# Fitting a minibinder to an acidic surface on a DUF177 protein

The site on this bacterial DUF177 domain-containing protein mixes acidic side chains with exposed nonpolar ones. A binder has to cover the nonpolar patches while leaving each nearby carboxylate with either water or a polar partner, because burying an unpaired charge is costly.

Target sequence: MQIEFRKVPFTAKEFNVELDSVKLEGTFCKMSPTLAKVEATLVGSTSVDCCRCGAEYTINLNENLEFLLSNRVYEDESELENLVIEIENDMIDFDEIIESEISSIRSDYHICALCLENKDSIEKEY

Starting binder sequence: RLEFLMEKAYSLYKELKKFIPKKAHAQYRRVRMIKNKIMNGELSKYDSELATNIIEERIASMEYDLKIYQN

Folding the sequences together gives this model.
Amino acid sequence: MQIEFRKVPFTAKEFNVELDSVKLEGTFCKMSPTLAKVEATLVGSTSVDCCRCGAEYTINLNENLEFLLSNRVYEDESELENLVIEIENDMIDFDEIIESEISSIRSDYHICALCLENKDSIEKEY
Amino acid sequence: RLEFLMEKAYSLYKELKKFIPKKAHAQYRRVRMIKNKIMNGELSKYDSELATNIIEERIASMEYDLKIYQN
Repeated sequence: MQIEFRKVPFTAKEFNVELDSVKLEGTFCKMSPTLAKVEATLVGSTSVDCCRCGAEYTINLNENLEFLLSNRVYEDESELENLVIEIENDMIDFDEIIESEISSIRSDYHICALCLENKDSIEKEY
Repeated sequence: RLEFLMEKAYSLYKELKKFIPKKAHAQYRRVRMIKNKIMNGELSKYDSELATNIIEERIASMEYDLKIYQN
């Protein structure tokens, strides 16, 4: 799903994108001519590798995802609770957004159930 | 150590967002989530060390990406 930033309404508009078994859905609207807010949830499942033993397993996702979109350089994010994505060519690409989130999640820290059950015995050696 | 890594991650995020904003956002968002799990005591001592090492590895990946786009 792609939408031109200049066509984003000031009233909340629903969106829904899916990649594999993961869905990103929510609303977006303009806060100003140069800034839009996205409020969404990331739900579904994806396959990951355990950081301890390397076993492949499935995790369930149910995360809130709130961020801002800007069609210009936004220099002072440090005062904001939400991060700003600077869009290119006045184009919002929600498919690329969900793809980036899934890729980052799959490279993240994950521990499988078997390794979690063994954590106390492993900690004692160090 | 974690405080230093988080400052470095934010600095890299600020530079990377100029070139690959969606990827930079996703990478930094995940680093913040891992940091919060460590700070909130949600992980064992061993798992906190693993998680911190993963943050360091992601920082190295972000540094590599930045080098590519700045050339």

The 71-residue binder has three helices. Helix 1 lies by target E77 and E86, helix 2 follows the target from E96 to D108, and helix 3 meets target loops around R52 and Y109. All structures and binding changes here are computed predictions, not laboratory measurements. Each variant is made from the baseline, the best design so far, and compared with it.

## D to V at position 47

Replacing D with V at position 47 is predicted to impair binding. In helix 3, binder D47 forms a salt bridge with target R52, and both hydrogen-bonds to and rests against target Y109. Valine can make neither polar interaction, a likely cause, although the variant cannot be placed reliably on the target.

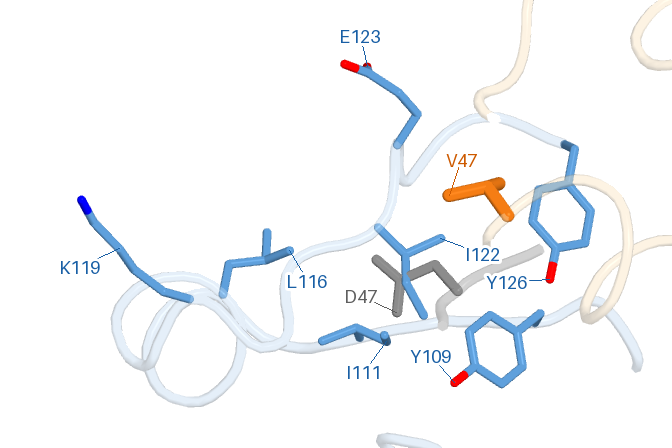
D to V at position 47, with the old side chain gray, the new one orange, and target residues including Y109, I122 and Y126 blue. Throughout, dashed lines are the polar contacts of just the one model drawn; the description keeps to bonds found in a majority of the models.

## Y to I at position 46

With Y to I at position 46, predicted binding is about the same. The binder's Y46 ring, in helix 3, lies against target R52, I122 and Y126, whereas isoleucine only grazes R52 and K119. The ring's packing apparently contributes little, and the baseline stays.

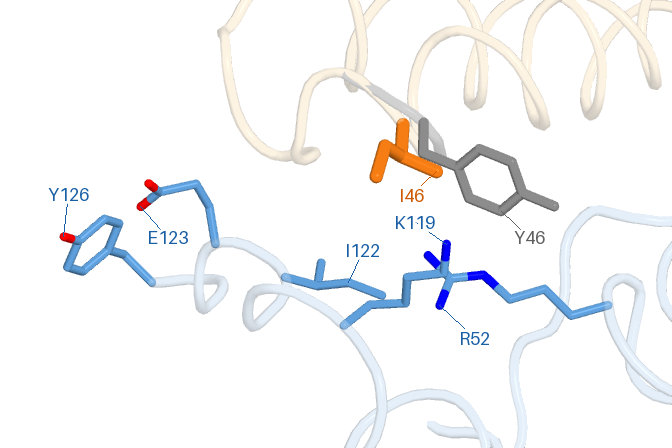
Y to I at position 46, near target R52, K119, I122 and Y126.

## K to L at position 17 and R to H at position 30

Together, K to L at position 17 and R to H at position 30 are predicted to destabilize the complex. Binder K17 forms salt bridges with target E77 and E86, as binder R30 does with target E63 and D108. Leucine is neutral and histidine mostly so, which suggests lost charge pairing. The new arrangement is uncertain, however, and neither replacement can be blamed alone.

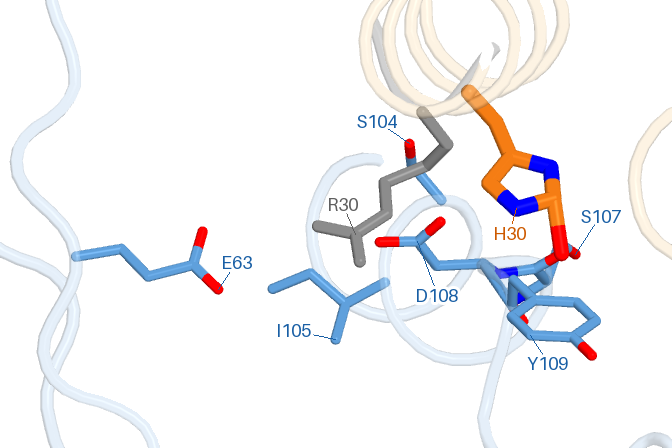
R to H at position 30, with target E63, S104, I105 and D108.

## D to I at position 47 and R to Y at position 58

The variant with D to I at position 47 and R to Y at position 58 is predicted to bind worse. It removes the acid that pairs with target R52, along with the helix 3 arginine that bonds to target S104, S107 and D108. Either loss could matter, and no dependable structure emerges to separate them.

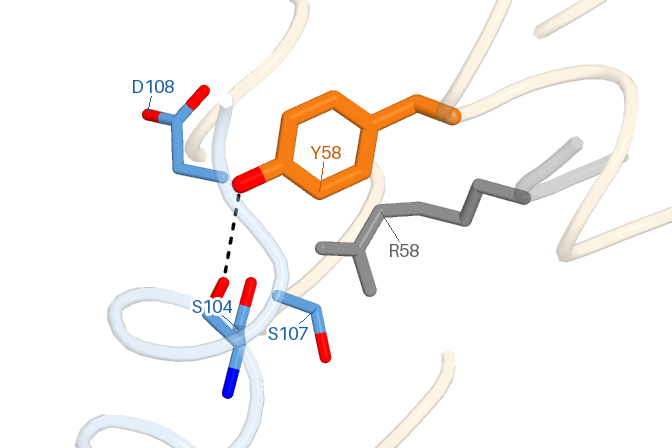
R to Y at position 58, beside target S104, S107 and D108.

## Y to K at position 46

Changing Y to K at position 46 leaves predicted binding essentially level. The ring's packing gives way to a positive charge near target R52, which ought to repel it. The contacts do not explain this tolerance. The baseline retains Y46.

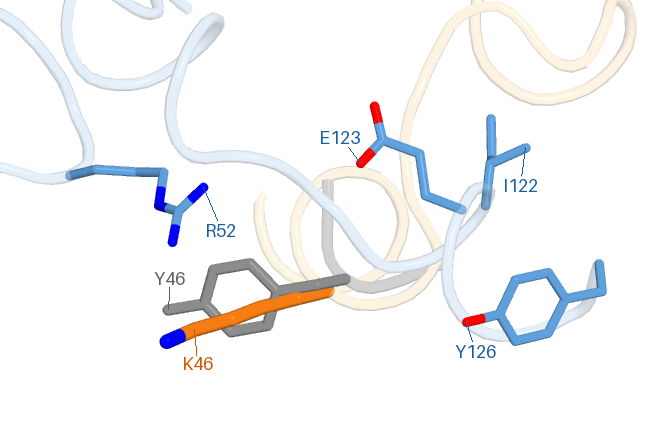
Y to K at position 46, with target R52, I122, E123 and Y126.

## P to R at position 21

P to R at position 21 is expected to hurt binding. Binder P21 sits at the start of helix 2, against target E86. Arginine might seem a natural partner for that acid, but the model finds no convincing placement for the variant. Proline's rigid ring may help set the local backbone shape.

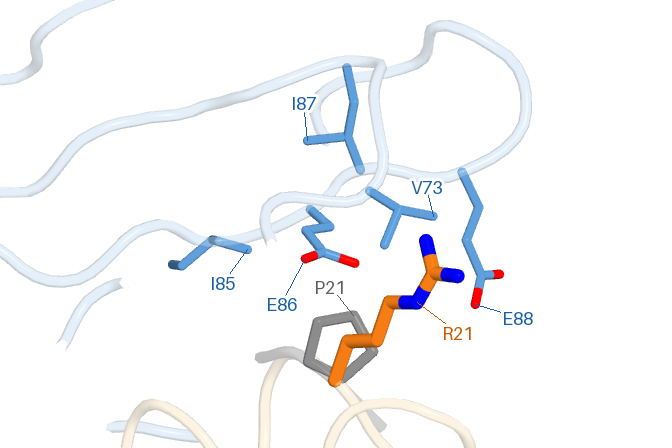
P to R at position 21, near target I85, E86 and E88.

## K to S at position 17 and P to I at position 21

Combining K to S at position 17 with P to I at position 21 gives a variant that is inferior by the score. Both original residues touch target E86, and the new contacts are unresolved. Losing lysine's charge, proline's rigidity or both could account for the result.

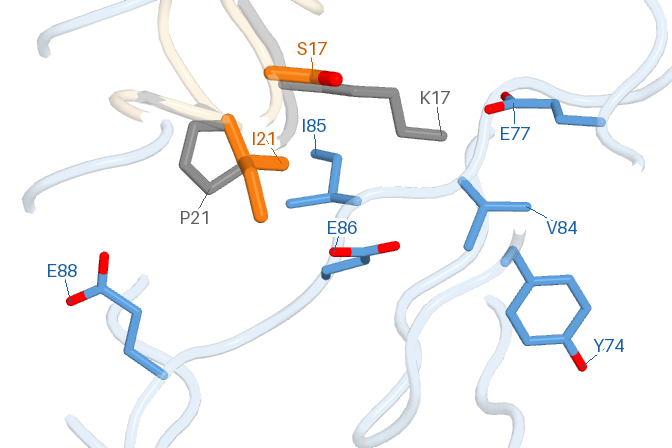
K to S at position 17 and P to I at position 21, with target E77, V84 and E86.

## I to K at position 54

I to K at position 54 is predicted to improve binding greatly, and this variant becomes the baseline. In helix 3, binder I54 touches target C51 and Y109. Lysine keeps both contacts and also reaches target D108. Its methylene chain plausibly supplies the packing while its charge suits the acidic surroundings, although no salt bridge is modelled.

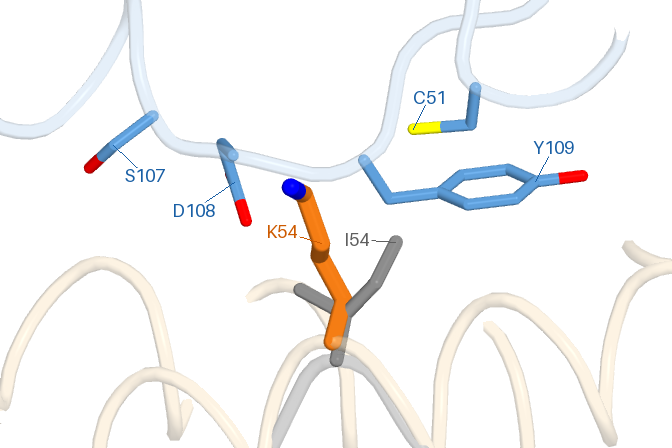
I to K at position 54, among target C51, S107, D108 and Y109.

## K to V at position 17 and K to L at position 54

With K to V at position 17 and K to L at position 54, the design is predicted to bind far worse. One lysine pairs with target E77 and E86, and the other lies against target D108. Removing positive charge from both regions is a plausible cause, but the variant's position is too uncertain to read contacts from.

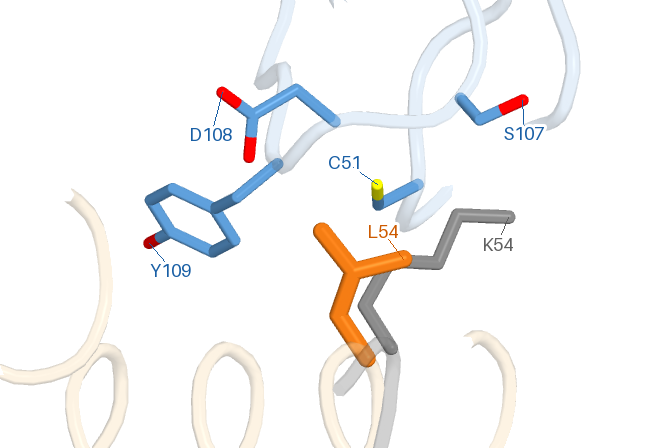
K to L at position 54, near target C51, D108 and Y109.

## F to Y at position 19

F to Y at position 19 makes no appreciable difference to predicted binding and is not kept. Either ring on binder helix 1 only brushes target E88, so the added hydroxyl appears to have little to do.

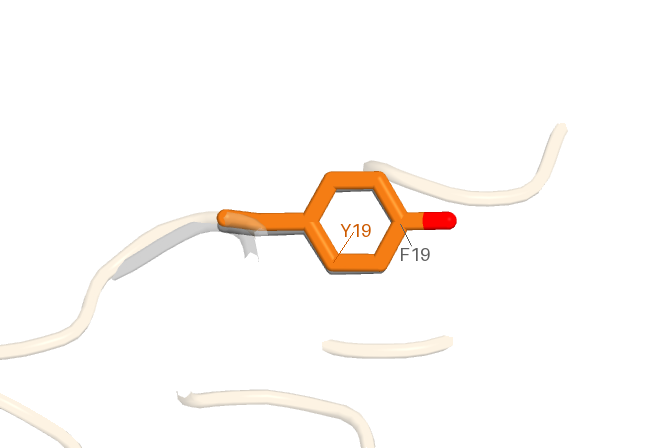
F to Y at position 19, with no target residue close enough to draw.

## K to V at position 22

Replacing K with V at position 22 is predicted to stabilize the complex, and it is carried forward. On helix 2, valine gives up lysine's salt bridge to target E96 but still lies against E96 and I97. Elsewhere, binder I34 gains contact with target Y109. A compact nonpolar group may suit this patch better, since exposed salt bridges often repay little of their cost in lost hydration and flexibility.

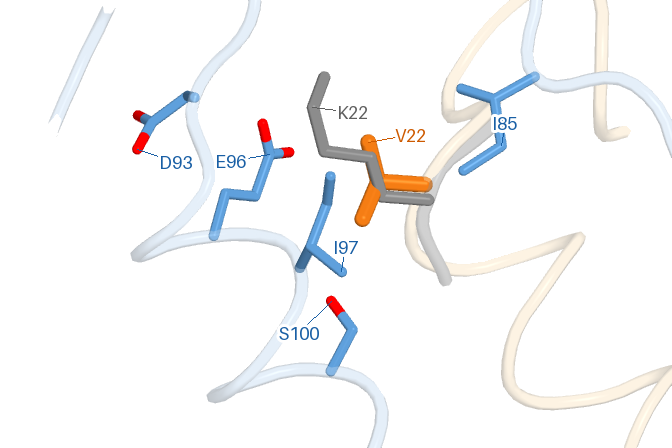
K to V at position 22, with target E96, I97 and S100.

## F to Y at position 19, alongside V22

On the updated baseline, F to Y at position 19 again scores about the same. Contact with target E88 remains marginal, and binder I34 loses its contact with target Y109 at no evident cost. F19 stays.

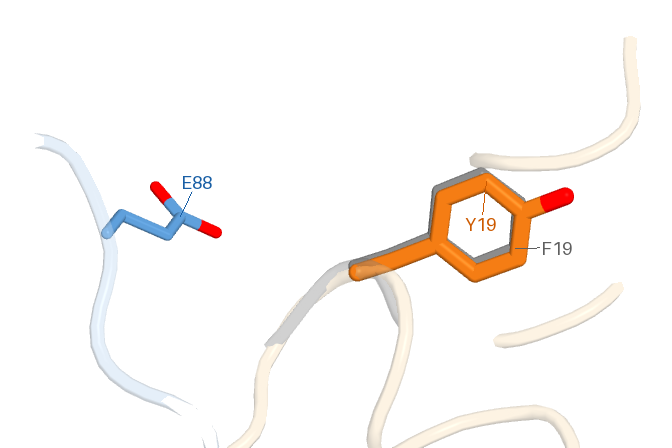
F to Y at position 19, beside target E88.

## A to K at position 26 and R to N at position 29

A to K at position 26, paired with R to N at position 29, is predicted to impair binding. On helix 2, binder K26 adds a salt bridge to target E101. Binder N29, however, makes no lasting contact, whereas R29 pairs with target E63 and E101, bonds to the N64 backbone and leans on L65. That loss may outweigh the gain, though neither replacement is tested alone.

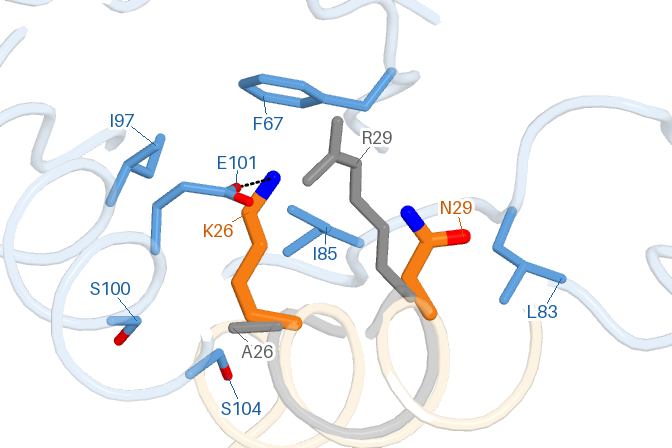
A to K at position 26 and R to N at position 29, with target S100, E101 and S104.

## R to K at position 30 and L to I at position 43

R to K at position 30 and L to I at position 43 are together predicted to destabilize the complex severely. In the binder's loop, I43 touches target Y109 as leucine does. Binder K30 trades salt bridges with target E63 and D108 for one with E101, and binder R29 also lets go of E63. This suggests that arginine's broad charged group links acids that lysine cannot, although I43 may share responsibility.

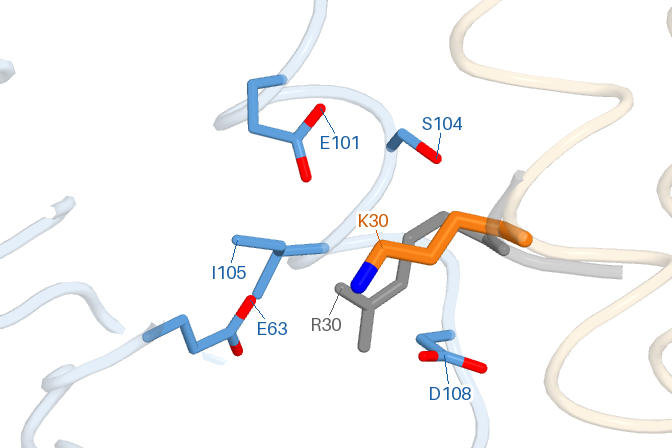
R to K at position 30, among target E63, E101 and D108.

## K to Y at position 54

The variant with K to Y at position 54 is inferior by the score. Tyrosine touches target D108 and Y109 but misses C51, and binder D47 loses its hydrogen bond to Y109. The neutral, bulky ring may both forfeit charge attraction and disturb its neighbours.

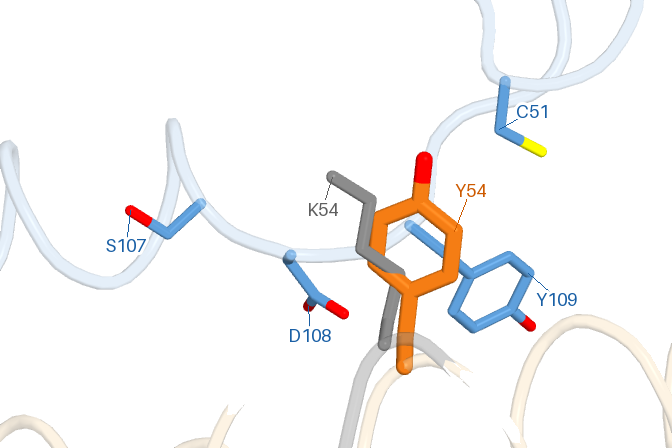
K to Y at position 54, with target C51, D108 and Y109.

## Y to H at position 10 and R to N at position 58

Y to H at position 10 with R to N at position 58 is expected to help binding, and both enter the baseline. Position 10, in helix 1, has no consistent target contact either way. Binder N58 bonds to the backbone of target S107, replacing arginine's contacts with S104. Binder R30 gains interactions with target E101, S104 and D108, while binder Y13 and K17 lose hydrogen bonds. The shorter asparagine may make room for R30, but an effect of H10 cannot be excluded.

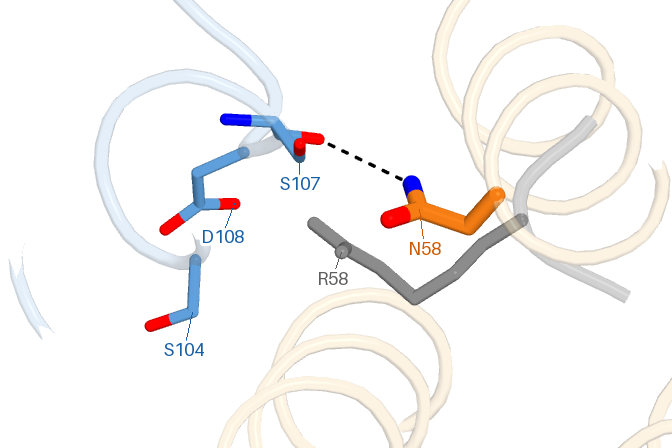
R to N at position 58, beside target S104, S107 and D108.

## F to R at position 19

Replacing F with R at position 19 leaves predicted binding about unchanged, so the baseline stands. Neither side chain engages the target steadily, which suggests that added positive charge needs a partner within reach to be useful.

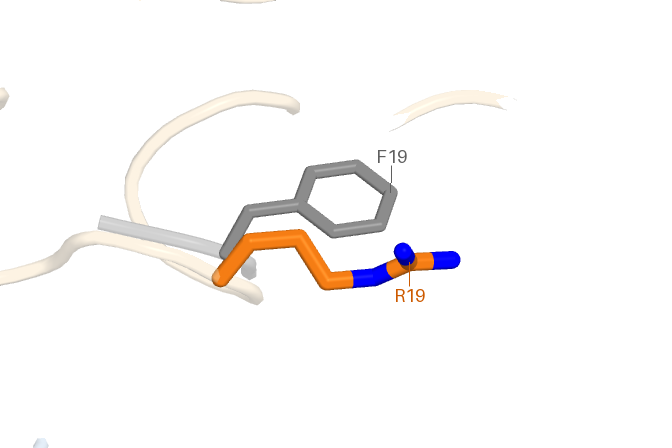
F to R at position 19, with no target residue near enough to show.

## F to K at position 4 and I to L at position 34

A variant carrying F to K at position 4 and I to L at position 34 is predicted to bind worse. Position 4 has no stable target contact before or after, while position 34 shifts from target D108 to Y109. That shift or a change within binder helix 1 could be responsible, and the contacts do not settle which.

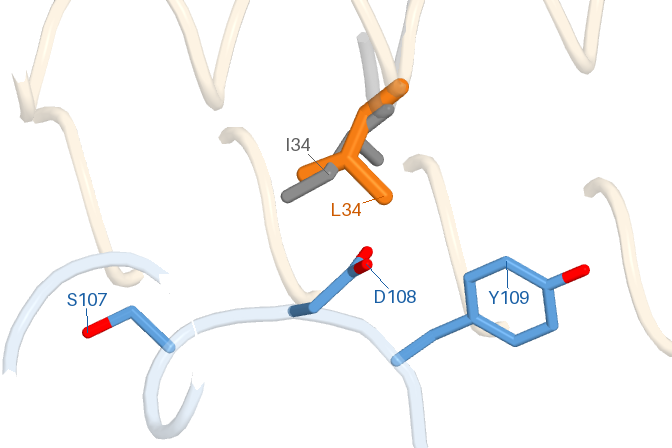
I to L at position 34, near target S107, D108 and Y109.

## The resulting design

The best design carries Y to H at position 10, K to V at position 22, I to K at position 54 and R to N at position 58. It is predicted to bind far better than the start, with a confidently modelled interface.

Final binder sequence: RLEFLMEKAHSLYKELKKFIPVKAHAQYRRVRMIKNKIMNGELSKYDSELATNKIEENIASMEYDLKIYQN

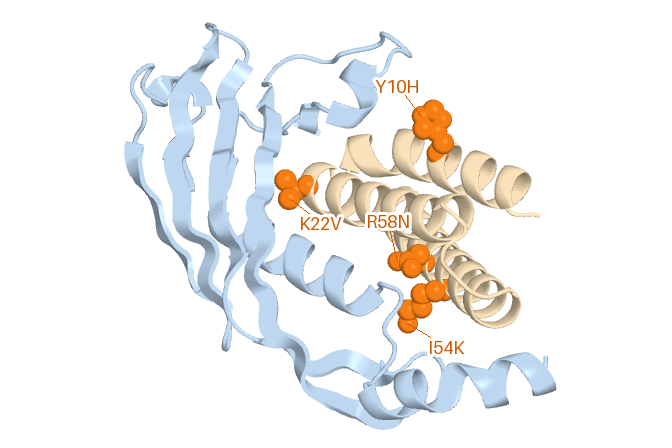
The whole final complex, with the target pale blue, the binder pale orange and side chains that differ from the start as orange spheres.

## What this target wants from a binder

The predictions favor positive side chains placed at particular target acids: binder K17 at E86, R29 at E101, and R30 among E63, E101 and D108. The clearest single gain comes from lysine at binder position 54, beside target C51 and D108. Binder position 47 calls for the opposite charge, an aspartate that engages target R52 and Y109.

Between these charges, the predictions favor compact residues: binder P21 against target E86, and binder V22 against target E96 and I97. A short polar residue at binder position 58 also appears suitable, although N58 is assessed only together with H10. Binder positions 19 and 46 tolerate every replacement tried.

The changes to avoid are nonpolar residues at binder position 47, arginine at 21, and isoleucine or tyrosine at 54. Every variant that gives up binder K17, R29 or R30 is also predicted to bind worse, even when lysine preserves the charge at 30, though that evidence comes entirely from paired replacements.